The binder covers a mostly helical surface of a DUF2316 family protein from Aerococcus. One helical stretch presents a tyrosine, an isoleucine and a methionine among charged and polar side chains. Beside it, the end of another helix runs into a short loop. The binder is a nanobody, and it reaches this surface with all three CDR loops.

Target sequence: MSLTYSQQKATIREFQEAVMRSNLTIQEIAGDFKTSQKRIDAILNLQPLGIEEPWILKECLNEKITDQGNSPVKFTALRGDYHQYGFLNSSRIG

Starting nanobody: QVQLVESGGGLVQAGGSLRLSCVVSGSISRFYEMGWYRQAPGKQRELVAAIISGGNTHYVDSVKGRFTISKDNAKKTVYLQMNSLKPEDTADYFCNLEDLYFTSINVWGQGTQVTVSS

Folding the sequences together gives this model.
């Protein structure tokens, strides 16, 4: 998936809002993802190893937010849902 | 307090090269955009090139292929390599930082003059 520069900038900003609303630390997110904090930071900066990683993180963060009774963040460029994790589930964990 | 200090400007003949540097002092989040803007006399300040913290870059059409923005995270420095300079590149060049986490932080440097003689 290729995002324009403006979409990338907006998505990084939207991720920071989602992290804030989730009330999770990067360490807790990394634990939930079963990966390193460095890997989570890379995804948040839109440098993923797998094309699906930003969508997975978006869904995970918004799920945590809604579980708390709060409004999920509207992601303007990461639209839709990538349900085919098994198809795209090859990623390197740093 | 976040501060930006530009350097590297000067007088150069058309076709020449210069490298601008912008050093960041202070603490910022790991999520930011830095950019180079320029302002020629009598004109509005315009974007030249930008880089986000993840490394992706953007250029205005007039400098594509001639200018390269890059960063060195260890030195907290962003560079603008300017090749094949033209007289119309003559301007004050300003570094800008926008923190994508603390959006109230939007900082400008003092500027560095680039003069390209024909």
């Amino acid at each position: 998936m290729s995002l324009t520069y403006s979409q990338q900038k907006a998505t990084i900003r939207e991720f920071q809002e989602a992290v804030m609303r989730s009330n999770l630390t990067i360490q807790e997110i990394a634990g939930d993802f079963k990966t390193s904090q460095k890997r989570i930071d890379a995804i948040l900066n839109l440098q993923p190893l797998g094309i699906e990683e930003p969508w997975i993180l978006k869904e995970c963060l918004n799920e945590k937010i809604t579980d708390q009774g709060n409004s999920p963040v509207k992601f303007t460029a990461l639209r839709g849902d990538y349900h085919q994790y098994g198809f795209l589930n090859s990623s390197r964990i740093g | 307090q976040v501060q930006l200090v530009e350097s590297g400007g000067g007088l150069v003949q058309a076709g020449g090269s210069l490298r601008l540097s912008c050093v960041v002092s202070g603490s910022i989040s790991r999520f930011y955009e830095m950019g180079w803007y320029r302002q020629a006399p009598g004109k509005q300040r315009e974007l030249v090139a930008a880089i986000i913290s993840g490394g992706n870059t953007h250029y205005v059409d007039s400098v594509k292929g001639r200018f390269t923005i890059s960063k060195d995270n260890a030195k907290k420095t962003v560079y603008l390599q300017m090749n094949s300079l033209k007289p119309e590149d003559t301007a004050d060049y300003f570094c800008n930082l926008e923190d994508l986490y603390f959006t109230s932080i939007n900082v400008w440097g003092q500027g560095t003059q680039v003069t390209v003689s024909s």

Numbering is sequential along each chain and follows no antibody scheme. Every structure and binding outcome here comes from a model, and none is measured.

At the start, the binder's CDR1 and CDR2 lie against target Y5, Q8 and I12 and the region from D41 to Q47, while CDR3 runs along target K9, R13, Q16 and M20. Each mutant is made from the parent sequence, meaning the best design so far, and is compared with it. Mutations are always in the binder.

The first mutant, I52->K, is classified as strongly affinity-reducing by prediction. In the parent, this CDR2 isoleucine rests on target Y5 and I12, whereas the mutant has no reliable placement. Lysine probably brings a charge into a greasy spot, close to the like charge of target K9.

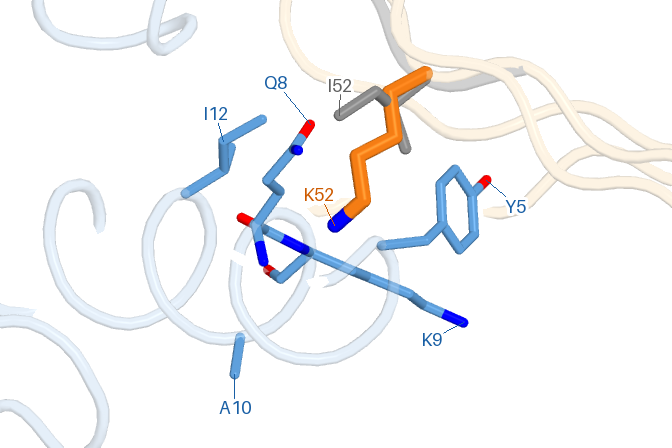
I52->K laid onto the parent's pose near target Y5, K9 and I12, with the old side chain gray, the new one orange and target residues blue. Here and below, any dashes link polar atoms that lie close in one sampled model; the text follows the consensus of the predictions, so the two can differ.

In this model, G54->T appears to leave the binder no better or worse at binding. The threonine keeps this CDR2 position's backbone hydrogen bond to target Q47, touches N45 and hydrogen-bonds to Q8. However, binder N56 loses its own bond to Q8, and contacts with target Y5 and M20 slip. Gains and losses seem to cancel, and the parent stays.

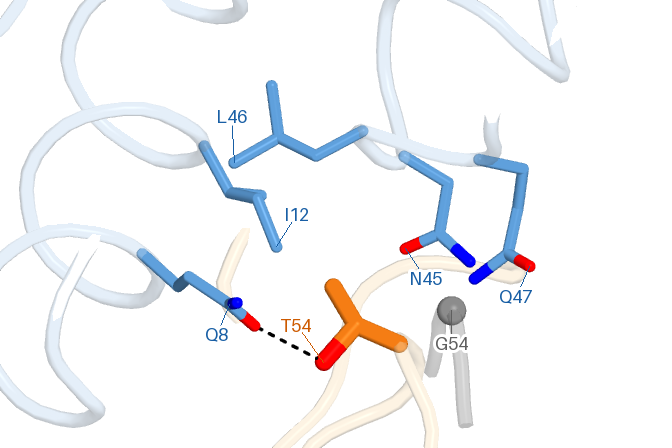
G54->T with target Q8, N45 and Q47.

With F31->L, predicted binding goes down. The CDR1 phenylalanine spans both helices, touching target I12 and Q16 on one and L44 and N45 on the other. Leucine reaches only the first pair, which suggests that hydrophobicity is not enough without the ring's reach.

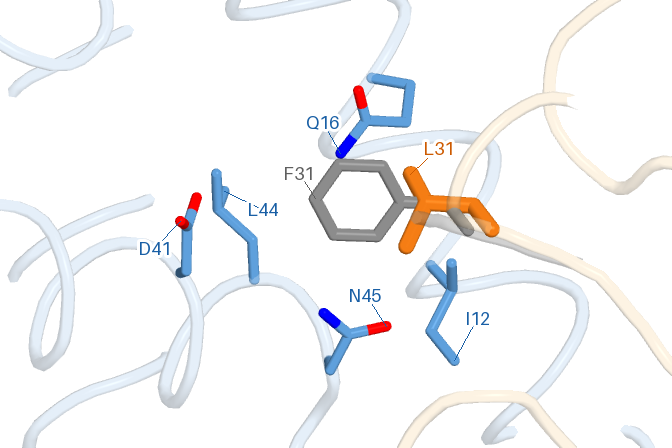
F31->L with target I12, Q16, L44 and N45.

Introduce S53->H and N56->T in CDR2, and what you get is a steep predicted decline in binding. The parent's serine hydrogen-bonds to target N45 and its asparagine to Q8, but the model cannot place the mutant with confidence. Histidine may be too bulky here, though this pair alone cannot show which mutation is responsible.

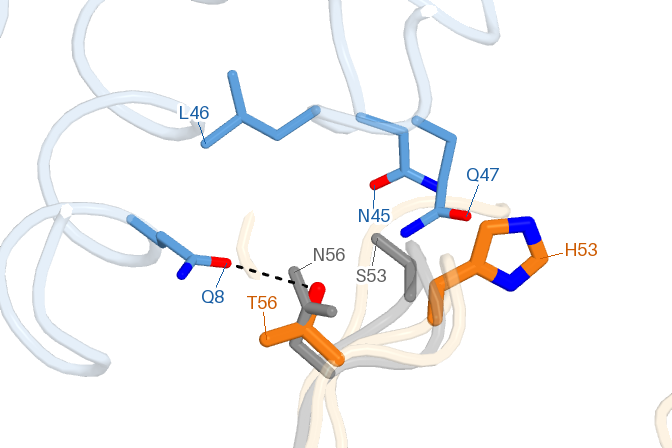
S53->H and N56->T with target Q8, N45 and Q47.

The prediction for G54->F puts it in the strongly affinity-reducing class. Glycine meets target Q47 through its backbone, and with phenylalanine no dependable complex emerges. Since threonine is tolerated, the likely problem is the size of the ring beside the target's loop.

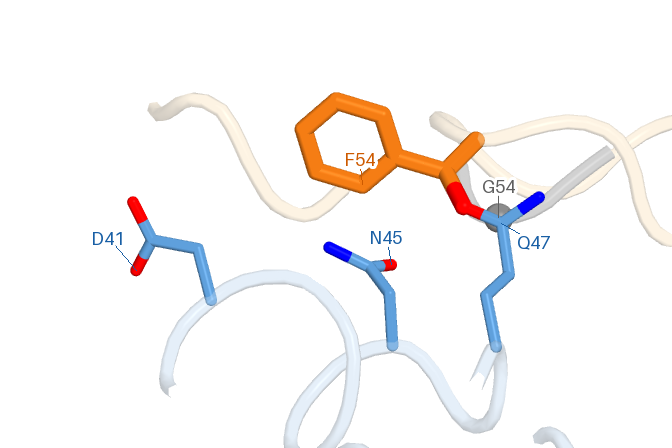
G54->F with target D41, N45 and Q47.

Together, A50->L and N56->T appear in the model to make the binder better at binding. Both lie in CDR2. Leucine offers target Y5 more hydrocarbon than alanine does, while threonine keeps the hydrogen bond to Q8 and also leans on Y5. Fuller packing around that ring plausibly helps, though the credit cannot be divided. This mutant becomes the parent sequence, and its tolerance of T56 casts suspicion on the earlier S53->H.

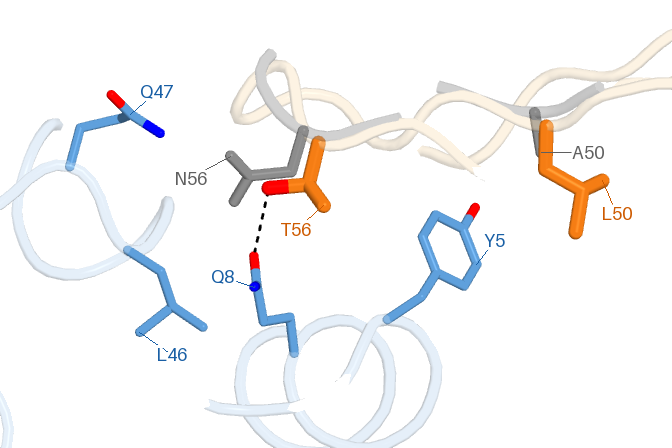
A50->L and N56->T with target Y5 and Q8.

For F31->Y, computed binding goes up. Tyrosine retains the ring's contacts with target I12, Q16, L44 and N45, and its hydroxyl can account for a new hydrogen bond to D41. Adding a polar partner without giving up packing is the likely benefit. Y31 is carried forward.

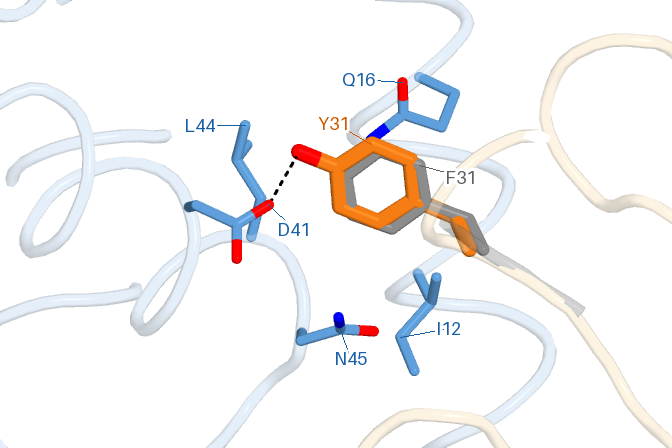
F31->Y with target I12, Q16, D41, L44 and N45.

Make the mutation I51->F, and the model returns no real shift in binding. Either side chain at this CDR2 position only grazes target Y5, so the interface has little to gain or lose. The parent keeps I51.

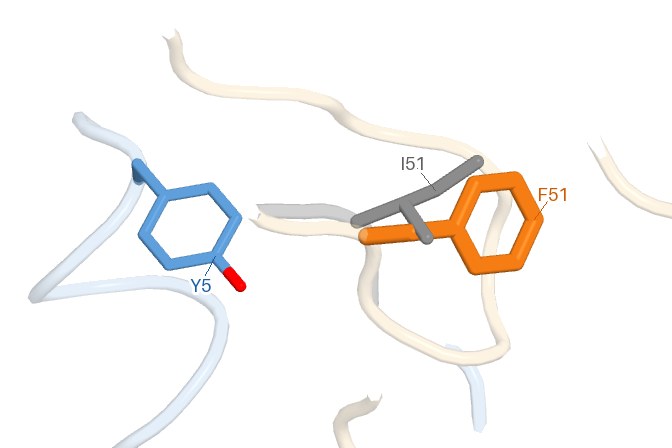
I51->F with target Y5.

The double mutant Y31->L, Y101->F is predicted to be sharply affinity-reducing, and its position on the target is uncertain. It removes the ring that bridges the helices and bonds to target D41. It also takes the hydroxyl from the CDR3 tyrosine lying on target Q16 and M20. Leucine at 31 has already fared poorly alone, but the second mutation may add to the damage.

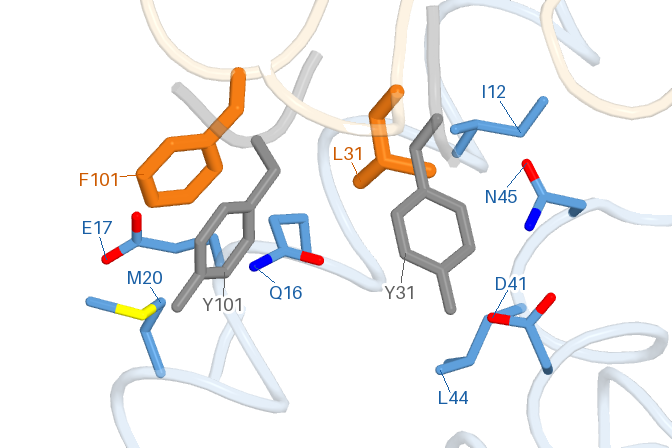
Y31->L and Y101->F with target I12, Q16, M20, D41 and L44.

As modelled, R30->E, Y31->F and L100->F leave the binder much worse at binding, with no trustworthy pose. In the parent, CDR1's R30 forms a salt bridge with target D41, and Y31 hydrogen-bonds to the same residue. The mutant removes both links and probably sets two negative charges against each other. Phenylalanine may also crowd the place where CDR3's L100 meets target K9, I12 and R13.

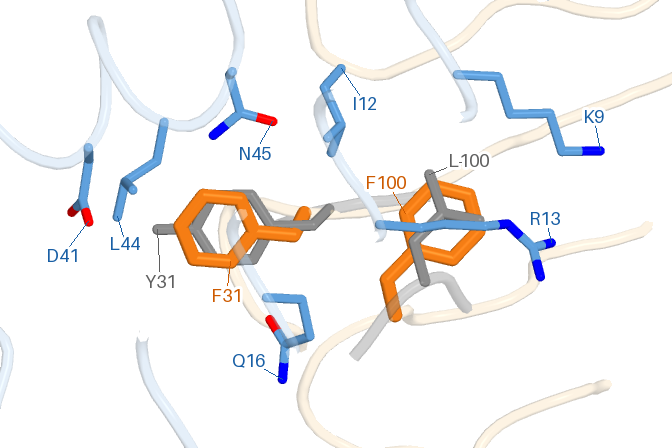
Y31->F and L100->F with target K9, I12, R13 and D41.

With Y31->F, I52->N and T56->G, expected binding drops steeply, and the model settles on no clear arrangement. The hydroxyl facing target D41 goes, the isoleucine against target Y5, Q8 and K9 turns polar, and the threonine serving Y5 and Q8 loses its side chain. Earlier designs dock with F31, so the two CDR2 mutations are the likelier cause.

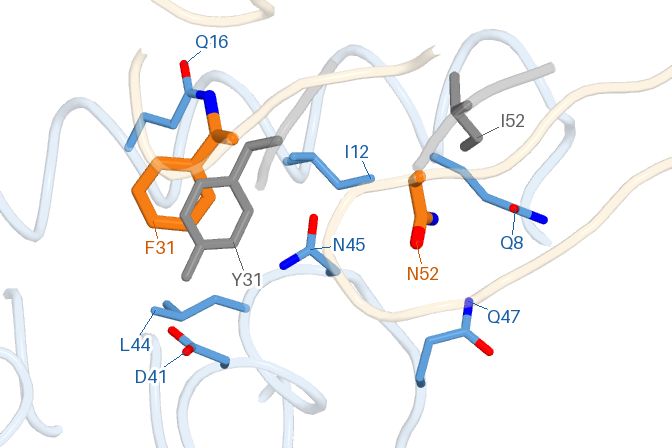
Y31->F and I52->N with target Q8, I12, D41 and N45.

Combine E33->F, G54->S and Y101->R, and the result is a large predicted decline, without a credible pose. CDR1's E33 hydrogen-bonds to target Y5 and pairs with the charge of K9, and phenylalanine can do neither. Arginine replaces the ring on target Q16 and M20. Serine seems the mildest change, as G54 hardly meets target N45 and Q47 in this parent, but no effect is isolated.

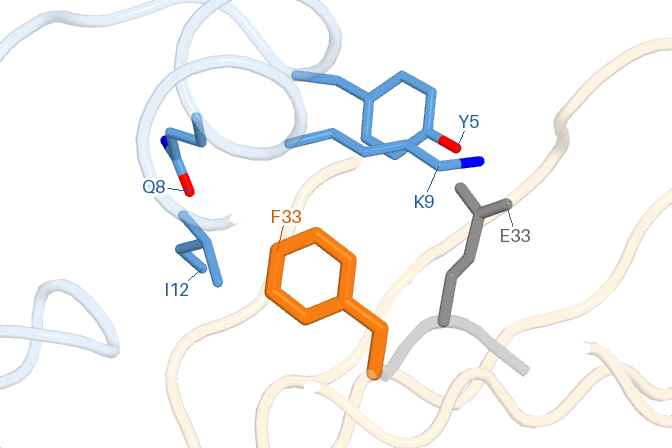
E33->F with target Y5, Q8, K9 and I12.

The triple mutant G54->N, E98->R, S104->D is classified by the model as affinity-enhancing. Asparagine turns a marginal position into one that hydrogen-bonds to target Q8 and the backbone of N45 and rests against N45 and Q47. In CDR3, position 98 gives up its salt bridge with target K9, and neither R98 nor D104 holds a lasting target contact. Binder Y101 gains a hydrogen bond to target E17, while a few contacts elsewhere fade. N54 is the most visible explanation, but it is not tested alone. All three mutations enter the parent sequence.

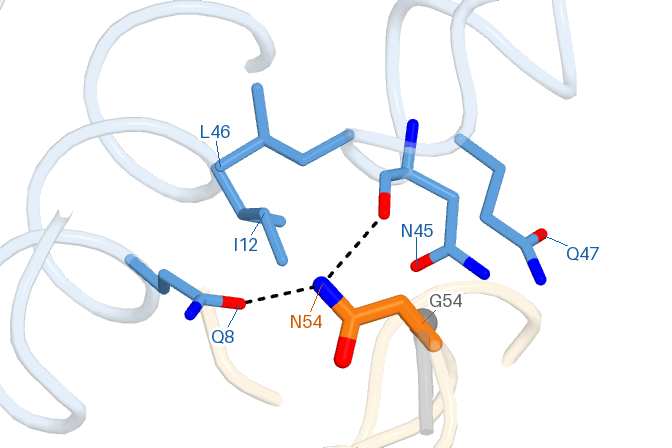
G54->N with target Q8, N45 and Q47.

In the model, E33->W, T56->S and Y101->Q make a far weaker binder that cannot be placed reliably. Tryptophan removes the charge paired with target K9, serine drops a methyl group near target Y5 and Q8, and glutamine replaces the ring along target Q16, E17 and M20. Any of these losses could contribute.

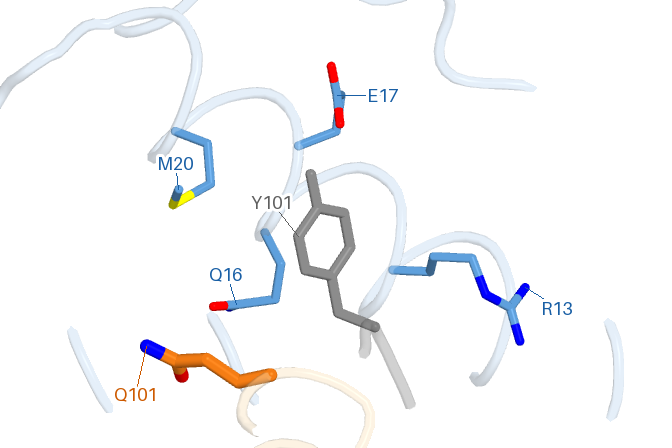
Y101->Q laid onto the parent's pose, with target R13, Q16, E17 and M20.

For L50->W, predicted binding falls a long way. Leucine sits against target Y5, while tryptophan yields no convincing complex. Alanine and leucine both fit here, so the double ring probably exceeds the available space.

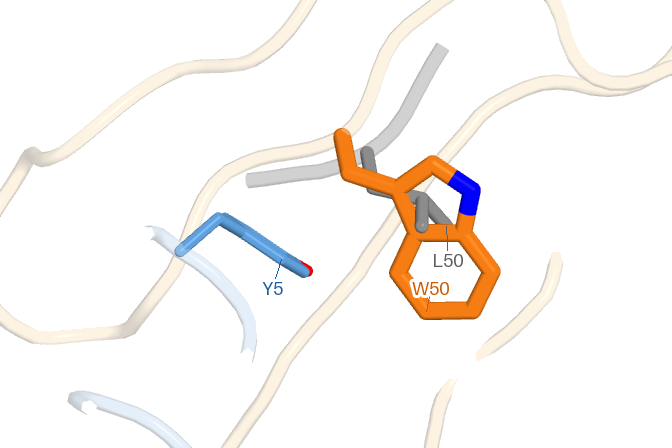
L50->W with target Y5.

Introduce Y31->I and you get a large decline in computed binding. Isoleucine touches target I12, R13 and Q16, but loses L44, N45 and the hydrogen bond to D41. Binder Y101 also loses its bond to target E17. As with leucine, a shorter aliphatic side chain seems unable to bridge the two helices.

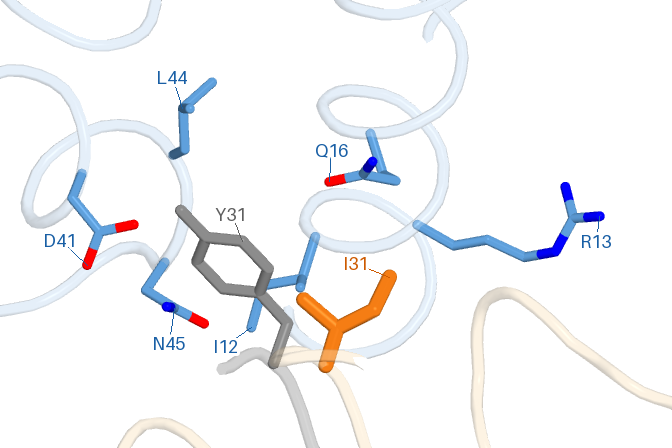
Y31->I with target I12, R13, Q16, D41, L44 and N45.

The best design overall carries F31->Y, A50->L, G54->N, N56->T, E98->R and S104->D. It is predicted to bind far better than the starting nanobody, and its interface is modelled with confidence.

Final sequence: QVQLVESGGGLVQAGGSLRLSCVVSGSISRYYEMGWYRQAPGKQRELVALIISNGTTHYVDSVKGRFTISKDNAKKTVYLQMNSLKPEDTADYFCNLRDLYFTDINVWGQGTQVTVSS

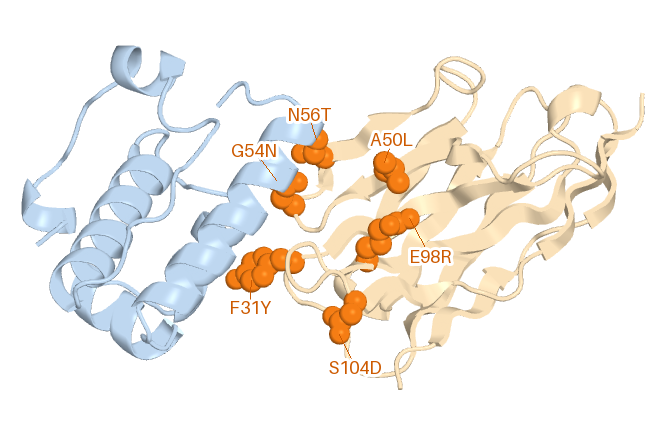
The final complex, with the target pale blue, the binder pale orange and side chains that differ from the start as orange spheres.

Against this target, the predictions favor an aromatic ring at binder position 31 that spans target I12, Q16, L44 and N45, preferably tyrosine for its bond to D41. Around target Y5, they favor medium-sized packing side chains: binder L50, I52 and T56, alongside the untested H58. Compact polar residues at binder 53 and 54, serine and asparagine in the best design, suit target Q8, N45 and Q47.

The favored designs also keep binder R30 opposite target D41, E33 opposite K9, L100 on K9 and I12, and Y101 along Q16, E17 and M20. That evidence is weaker, because these positions change only in combinations. The salt bridge from binder 98 appears dispensable, at least alongside the accompanying mutations. The predictions argue most directly against lysine at binder 52, large rings at 50 or 54, and leucine or isoleucine in place of the ring at 31.